Student: The target is the queuosine biosynthesis protein QueD from Sphingomonas: MRVMVCGSFTATHSCVEGHPHQHEWHVTAWFDALARADARLHRAALDTLLARLDGTTLPADADWNEDIAKQIGLLCNCVKVRVWRQADRLGCEWRPPCSTASS

The starting design is an antibody Fv: VH: EVQLVESGGGLVQPGRSLRLSCAASGFTFKYADFHWARQVPGKGLEWVSGIFVMVPNPEYADSVKGRFAMSRDNAKNSLYLEMNSLRTEDTALYYCAKEGQPSSNYDFFALDVWGQGTTVTVSS VL: DIQMTQSPSSLSASVGDRVTITCRASQSIDLILSWYQQKPGKAPKLLINSASILQSGVPPWFSGSGSGTDFTLTISSLQPEDFATYYCQQSVKFPWTFGQGTKVEIK

Co-folded model of the target and the binder:
């Protein structure tokens, strides 16, 4: 069974060097619930991670939608992450490159 | 084996500066988040600062904000704590600590590995 | 800031006793609470994360429970190696904060 949780954060990044822009990112993350019994823990984990990002300036070498989705997915051990910027109507999905099909 | 080793502690006078180092090994340093904590002998633990992969600016406890600066050097697998304008209340055993990794599920908000600590004494 | 209050501050117990330590947060921290064990002269050791998840190598007589503001660490049968100081810690909001500690002493 998979659990889906969502949240958002607002941060600054630069589309052009020296011209920082503030954006809101909407994040949806999917977790494998077979490893945990309480979906509230997955929500708390995502909320805590997004609170670290909120109100910050993202690193210029990691402020693209795919970078953000990848980092969230790795840090939260997600099976899928979707990142969406409503103002731009742009987003991406990230999945881990290696499946857990066999050891 | 995951290891953290602090160094740079010593005896200093109030108002002076000191730089602590933390050397890390046994894991991929650039993907980890790190913290400093301190403990006055015989007293409890106090969180001092944290540094994070996804966020360029470290976080600090109010008691040290503006005086301490945390940094990392991914090429040297090392963390630093620059301690300026030291006060007698900064006297403590200082630990560096690693936040847990995602492969352990949900331990990425806990300090799963600690160093042995380095002692800072601030007195006249 | 989120205040973490442990109870009791100290206790004396015998080997085999059931020990219960409580930790209360001044506002909800959901499940984002950790328990640490510290022996004299040693660094803290993570026992439990996320309120109830035992770390690898932690003996099965340790357990954690709770959510929101009220949390409990239980040692179901105290062993000689379990005499130590125990700290809870919230990690949901900066600054991260520890409880004041609970010293478990041999009777």
């Amino acid at each position: 069974m998979r659990v889906m949780v969502c949240g958002s954060f607002t941060a600054t990044h630069s589309c052009v060097e020296g011209h920082p822009h503030q954006h809101e990112w909407h994040v949806t993350a999917w977790f494998d619930a077979l490893a945990r019994a309480d979906a509230r823990l997955h929500r708390a984990a995502l909320d805590t991670l997004l609170a670290r990002l909120d109100g910050t300036t993202l690193p210029a070498d990691a402020d693209w939608n795919e970078d953000i989705a990848k980092q969230i997915g790795l840090l939260c051990n997600c099976v899928k992450v979707r990142v969406w910027r409503q103002a731009d109507r742009l987003g991406c999905e990230w999945r881990p490159p290696c499946s857990t099909a066999s050891s | 084996e995951v290891q953290l080793v602090e160094s740079g502690g010593g005896l200093v006078q109030p108002g002076r500066s000191l730089r602590l180092s933390c050397a890390a090994s046994g894991f991929t340093f650039k993907y980890a988040d790190f913290h400093w904590a301190r403990q006055v002998p015989g007293k409890g633990l106090e969180w001092v600062s944290g540094i994070f992969v996804m966020v360029p600016n470290p976080e600090y406890a109010d008691s040290v904000k503006g005086r301490f600066a945390m940094s990392r050097d991914n090429a040297k697998n090392s963390l630093y704590l620059e301690m300026n304008s030291l006060r007698t209340e900064d006297t403590a055993l200082y630990y560096c600590a690693k936040e847990g990794q995602p492969s352990s599920n949900y331990d990425f908000f806990a300090l799963d590995v600690w160093g042995q600590g380095t002692t800072v004494t601030v007195s006249s | 800031d989120i205040q973490m209050t442990q109870s009791p501050s100290s206790l004396s117990a015998s080997v085999g006793d059931r020990v219960t330590i409580t930790c209360r947060a001044s506002q909800s921290i959901d499940l984002i609470l950790s328990w640490y064990q510290q022996k004299p002269g040693k660094a803290p050791k993570l026992l439990i994360n996320s309120a109830s998840i035992l770390q690898s190598g932690v003996p099965p007589w340790f357990s954690g429970s709770g959510s929101g503001t009220d949390f409990t660490l239980t040692i179901s049968s105290l062993q000689p190696e379990d005499f130590a100081t125990y700290y809870c810690q919230q990690s949901v909001k900066f600054p991260w904060t520890f409880g004041q500690g609970t010293k478990v002493e041999i009777k």

How does it sit on the target?

Tutor: All structures and binding effects here are computed, not measured. Binder residues are labelled heavy or light, the others are the target's, and numbering is sequential along each chain.

Target Arg52 forms salt bridges with heavy Asp33 and heavy Glu99, surrounded by binder phenylalanines. Heavy CDR3 lies against helical surface including Ala45, Leu49 and Leu75, while light CDR1 meets Arg40, Arg43 and Ala44. This design is our first baseline.

Student: The first step is heavy Phe108Leu + light Phe94Leu. The heavy ring rests on Ala45, Leu75 and Cys76, the light one on Arg52. Does predicted affinity improve?

Tutor: No, it is comparable, so the baseline stays. Heavy Leu108 keeps Leu75 and Cys76, light Leu94 has no steady contact, and heavy Met54 gains Ile68. Neither ring seems indispensable.

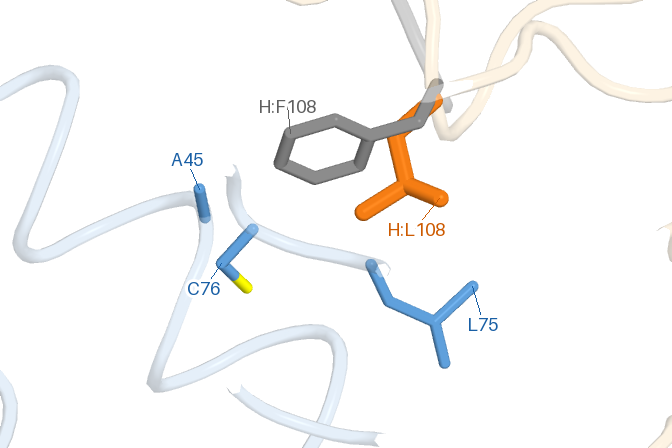
Heavy Phe108Leu beside Ala45, Leu75 and Cys76, with the old side chain gray, the new one orange and target residues blue. The close-ups each come from a single predicted structure, whose polar contacts are dashed; a bond that most other predictions lack is treated as absent in the text.

Student: Heavy Glu99 pairs with Arg52, and light Leu31 touches Arg40 and Leu41. True or false: heavy Glu99Asp + light Leu31His boosts affinity.

Tutor: False; predicted affinity goes down, and no reliable pose emerges. The shorter acid may reach Arg52 poorly, or histidine may suit Leu41 less well.

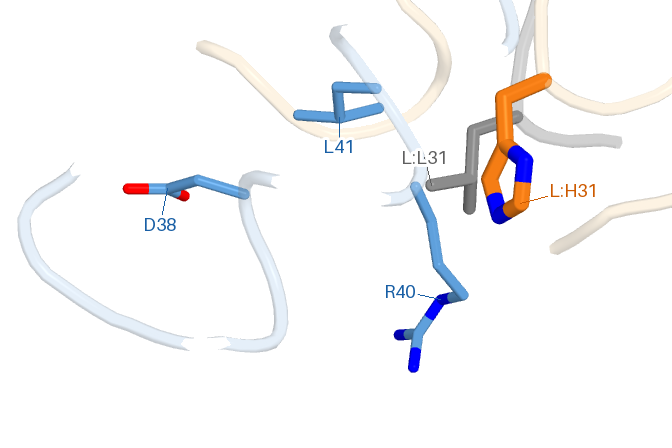
Light Leu31His near target Asp38, Arg40 and Leu41.

Student: Heavy Phe109 contacts Ala45, Thr48, Leu49 and Arg52; light Asp30 pairs with Arg40 and Arg43. How does heavy Phe109Met + light Asp30Glu alter the interaction?

Tutor: The predicted interaction is diminished, and the placement is uncertain. Since the charge is preserved, losing the broad ring is a plausible cause, though the longer acid could also matter.

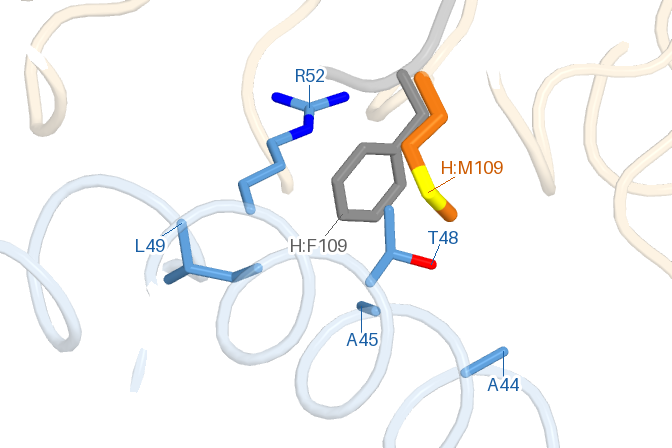
Heavy Phe109Met among target Ala45, Thr48, Leu49 and Arg52.

Student: Heavy Phe109Gly alone removes that same ring. Is affinity enhanced?

Tutor: No, it is predicted to fall. There is no dependable structure to inspect, but glycine probably leaves the helical patch uncovered and may loosen the loop.

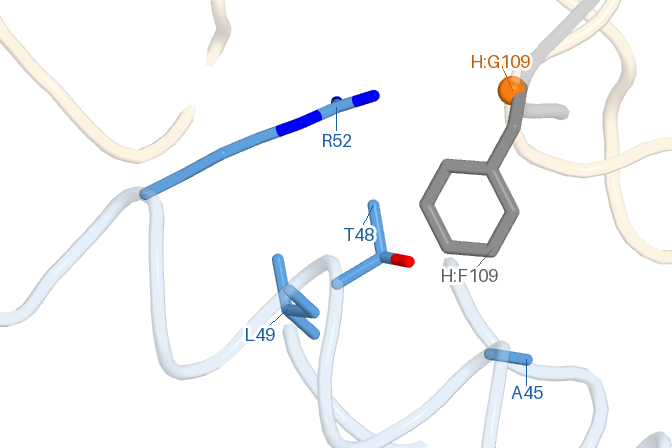
Heavy Phe109Gly facing target Ala45, Thr48, Leu49 and Arg52.

Student: Heavy Tyr106 lies against Leu41 and hydrogen-bonds to His42, while light Asp30 has its arginine partners. True or false: heavy Tyr106Pro + light Asp30Trp raises affinity.

Tutor: False; computed affinity drops sharply, with no convincing pose. Proline cannot reproduce the tyrosine's hydrogen bond, and tryptophan replaces charge with bulk. Either or both could be responsible.

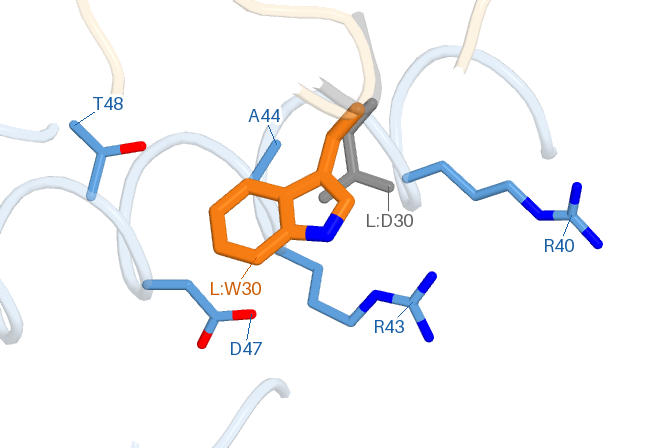
Light Asp30Trp near target Arg40, Arg43, Ala44 and Asp47.

Student: What does heavy Glu99Asp + heavy Tyr106Val do, changing the partners of Arg52 and of Leu41 and His42?

Tutor: It weakens predicted binding and leaves the geometry unresolved. Both side chains shorten and may fall short of their partners.

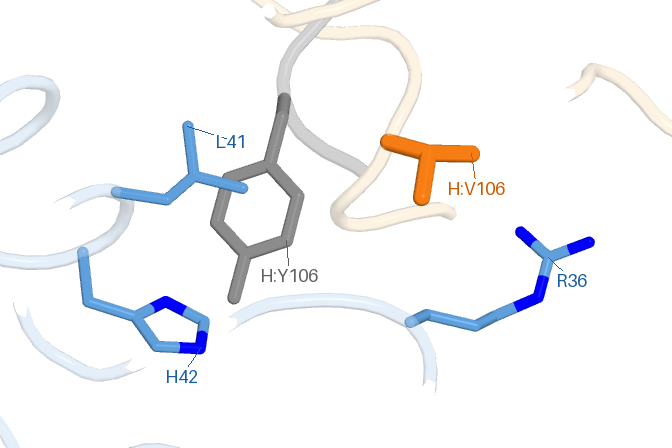
Heavy Tyr106Val beside target Arg36, Leu41 and His42.

Student: Heavy Phe52 leans on Arg52, and heavy Pro102 on Leu74 and Leu75. Does heavy Phe52Ser + heavy Pro102Arg beat the baseline?

Tutor: No, modelled affinity is comparable. The serine only grazes Arg52 and the new arginine finds no lasting partner. Light Ile53 settles against Leu41, perhaps offsetting those losses.

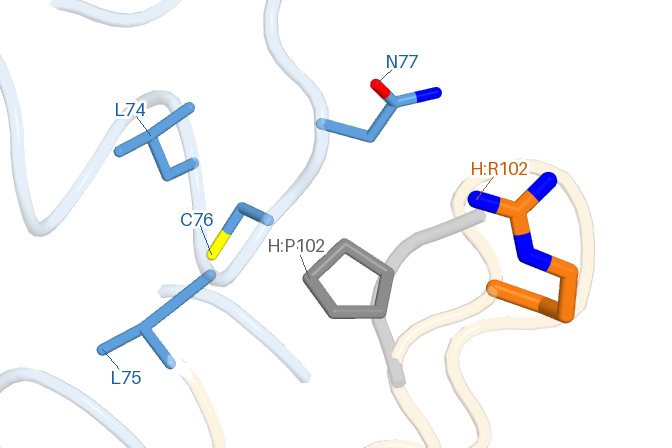
Heavy Pro102Arg near target Leu74, Leu75, Cys76 and Asn77.

Student: True or false: heavy Phe52Gln + light Phe94Lys, replacing rings that flank Arg52, strengthens binding.

Tutor: False; predicted binding weakens, and the pose is uncertain. Both positions have tolerated other replacements, so I suspect lysine's positive charge near Arg52, although its effect is not isolated.

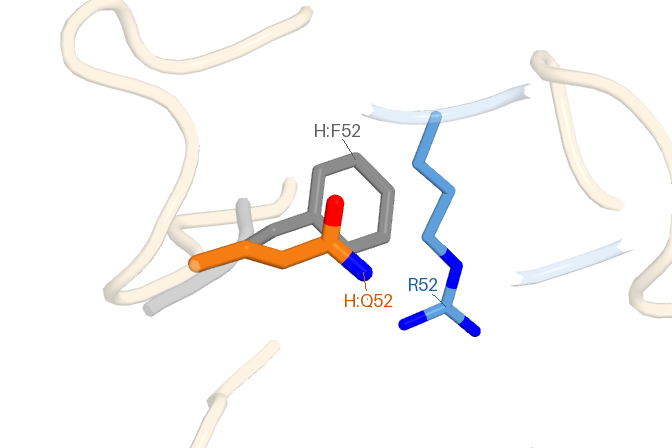
Heavy Phe52Gln beside target Arg52.

Student: Light Ile32 rests against Ala44. How does light Ile32Ala affect the interaction?

Tutor: The computed interaction is diminished, with no trustworthy arrangement. Target Ala44 is small, so the binder probably has to supply the bulk that closes the gap.

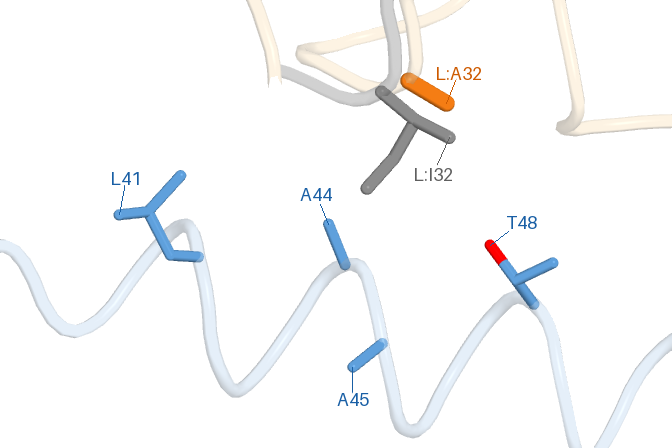
Light Ile32Ala near target Leu41, Ala44, Ala45 and Thr48.

Student: Heavy Glu99Tyr + heavy Phe108His changes an acid at Arg52 and the ring on Ala45, Leu75 and Cys76. Is affinity higher?

Tutor: No, it is predicted to be lower, and the new contacts are unclear. Tyrosine cannot preserve the salt bridge, and histidine may be too polar for that largely nonpolar patch.

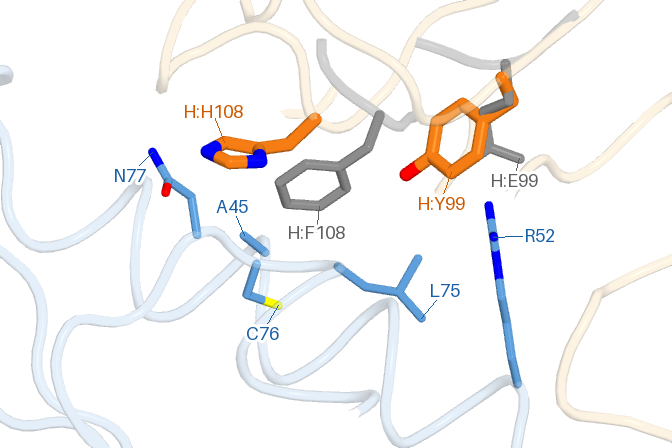
Heavy Glu99Tyr + heavy Phe108His laid onto the baseline's pose, with target Ala45, Arg52, Leu75 and Cys76.

Student: Heavy Phe52 contacts Arg52, while light Ile53 just brushes Leu41. True or false: heavy Phe52Tyr + light Ile53Asn boosts affinity.

Tutor: False; expected affinity declines, without a settled pose. Both mutations add polar groups, which might be costly to bury without hydrogen-bond partners.

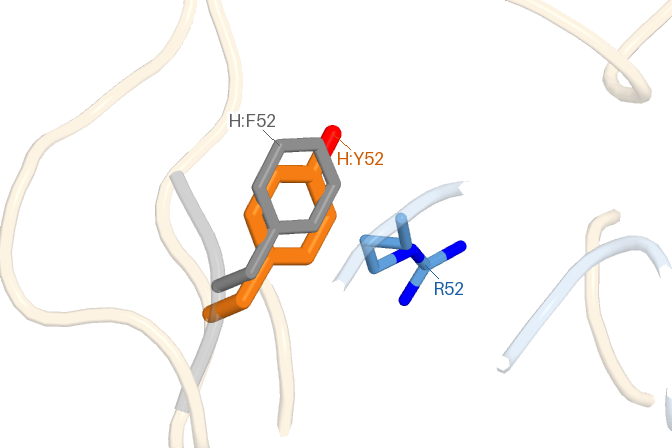
Heavy Phe52Tyr next to target Arg52.

Student: What does heavy Glu99Gln alone do, at the salt bridge to Arg52?

Tutor: It diminishes the predicted interaction. The pose is unreliable, but glutamine is nearly the same size and neutral, which suggests that the charge itself matters.

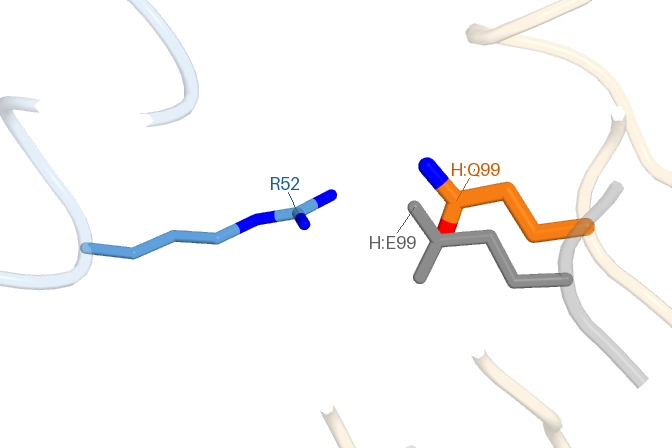
Heavy Glu99Gln facing target Arg52.

Student: Heavy Pro102 sits on Leu74 and Leu75, and light Trp96 skims Arg52. Does heavy Pro102Gly + light Trp96Gln improve on the baseline, still our starting design?

Tutor: Yes, predicted affinity is enhanced, and this becomes the baseline. The glycine only brushes Asn77, and the glutamine Arg52. Elsewhere, heavy Tyr31 gains Leu74, heavy Val53 gains Gln71 and heavy Met54 gains Ile68. Heavy Val55 leaves Thr56, heavy Phe108 leaves Leu75, and heavy Tyr106 loses its hydrogen bond to His42. Added flexibility or reduced bulk may let the loops resettle, but neither mutation can take sole credit.

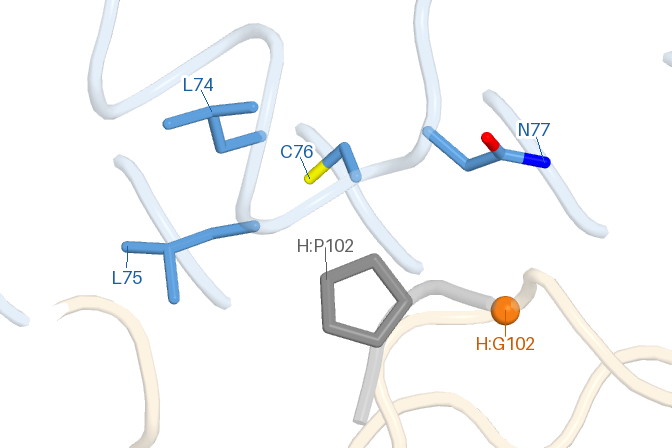
Heavy Pro102Gly beside target Leu74, Leu75, Cys76 and Asn77.

Student: Light Ile53 now rests on Leu41. True or false: light Ile53Val increases affinity.

Tutor: False; modelled affinity stays level, and isoleucine stays. The shorter valine scarcely reaches Leu41, suggesting that this contact contributes little.

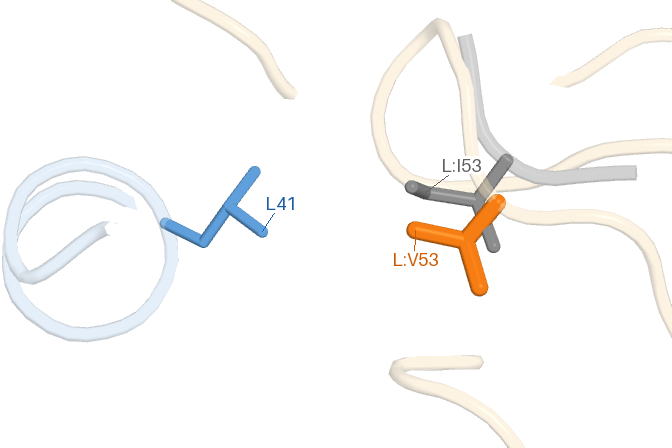
Light Ile53Val near target Leu41.

Student: Heavy Val55 grazes Arg52, Leu53 and Pro59, and heavy Gln101 lies against Leu75. How does heavy Val55Trp + heavy Gln101Ile change binding?

Tutor: Predicted binding is diminished. Tryptophan presses against Arg52 and Leu53, and the backbone of light Ser91 hydrogen-bonds to Arg52, but isoleucine only skims Leu74 and Leu75. Arg52 loses its salt bridge with heavy Asp33 and its contact with heavy Phe52, while heavy Met54 loses Ile72. The new packing apparently fails to repay the disruption.

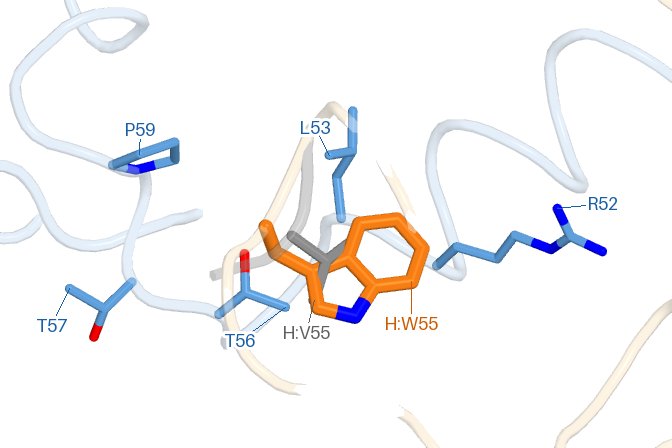
Heavy Val55Trp among target Arg52, Leu53, Thr56 and Pro59.

Student: Does light Ile32Leu, at the contact with Ala44, enhance affinity?

Tutor: No, the prediction is comparable, so it is not kept. Leucine reaches Ala44 and Thr48, and light Asp30 no longer sits close to the like-charged Asp47. Given the alanine result, sufficient nonpolar bulk seems to matter more than its branching.

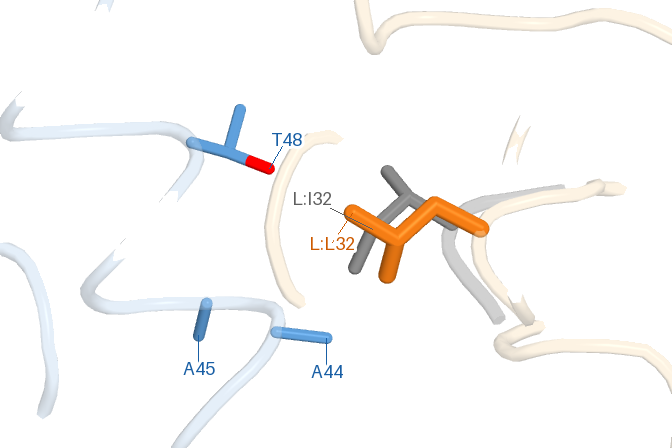
Light Ile32Leu beside target Ala44, Ala45 and Thr48.

Student: Heavy Ser104 has no stable contact, and heavy Phe108 touches Ala45 and Cys76. True or false: heavy Ser104Glu + heavy Phe108Tyr boosts affinity.

Tutor: True, predicted affinity goes up, and both mutations join the baseline. Tyrosine keeps those contacts and adds packing and a hydrogen bond with His42, while heavy Gln101 hydrogen-bonds to the backbone of Leu74. The glutamate finds no steady partner. The hydroxyl is thus the likelier explanation, though a contribution from the charge remains possible.

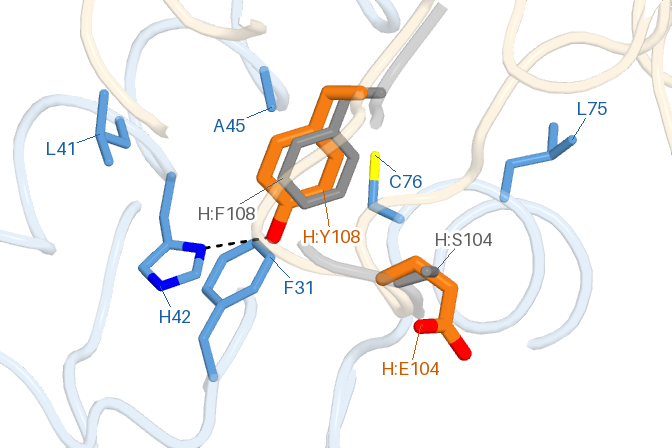
Heavy Ser104Glu + heavy Phe108Tyr with target His42, Ala45, Leu75 and Cys76.

Student: Heavy Pro56 rests on Thr57. How does heavy Pro56Glu alter the interaction?

Tutor: The predicted interaction is enhanced, and the mutation is kept. Glutamate still touches Thr57, and their backbones now hydrogen-bond. Heavy Val55 regains Thr56, and heavy Tyr108 hydrogen-bonds to the backbone of Cys76. Proline restricts the backbone and lacks an amide hydrogen, so its removal may matter more than the added charge.

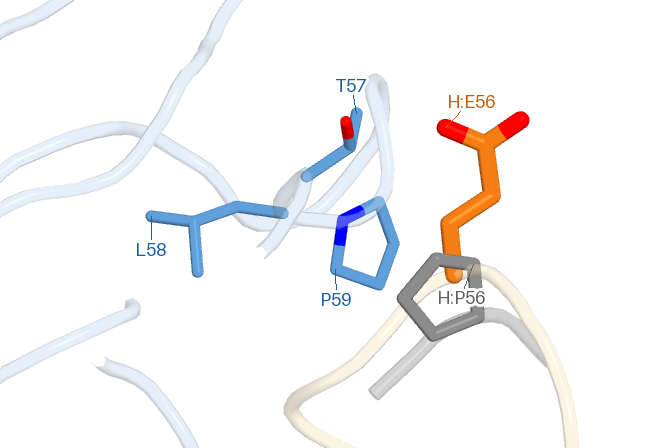
Heavy Pro56Glu beside target Thr57, Leu58 and Pro59.

Student: Which design is best overall?

Tutor: The one carrying heavy Pro56Glu + heavy Pro102Gly + heavy Ser104Glu + heavy Phe108Tyr + light Trp96Gln. It is predicted to bind far better than the start, with a confidently modelled interface.

Its sequence is: VH: EVQLVESGGGLVQPGRSLRLSCAASGFTFKYADFHWARQVPGKGLEWVSGIFVMVENPEYADSVKGRFAMSRDNAKNSLYLEMNSLRTEDTALYYCAKEGQGSENYDYFALDVWGQGTTVTVSS VL: DIQMTQSPSSLSASVGDRVTITCRASQSIDLILSWYQQKPGKAPKLLINSASILQSGVPPWFSGSGSGTDFTLTISSLQPEDFATYYCQQSVKFPQTFGQGTKVEIK

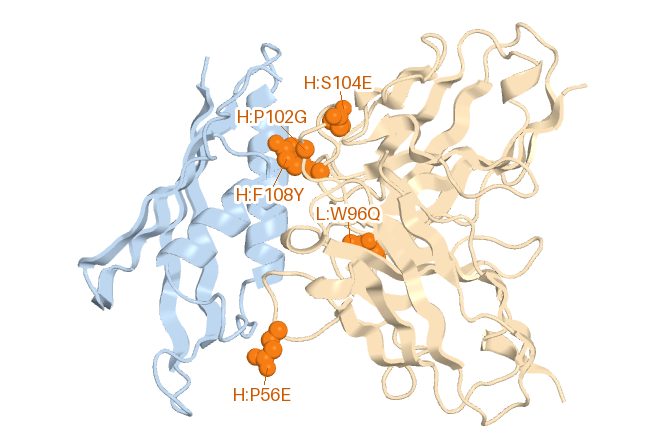
The whole final complex, with the target pale blue, the binder pale orange and side chains that differ from the start as orange spheres.

Student: So what does this target want from a binder?

Tutor: The predictions favor acids around Arg52, supplied by heavy Asp33 and heavy Glu99. Along that helix they favor the broad ring of heavy Phe109 and an isoleucine or leucine at light position 32. In the best design, heavy Tyr106 and heavy Tyr108 meet His42, the latter combining a ring with hydrogen bonds, and heavy Met54 covers nonpolar Leu53, Ile68, Ile72 and Leu75. Heavy position 56 appears to benefit from a backbone free to pair with Thr57, while heavy Gly102 and light Gln96 are favored as a pair.

The predictions disfavor neutralizing heavy Glu99 or stripping bulk from heavy Phe109 or light Ile32. Less certainly, because those mutations come in pairs, they argue against losing the ring of heavy Tyr106, placing positive charge near Arg52, or crowding that arginine at the expense of a salt bridge.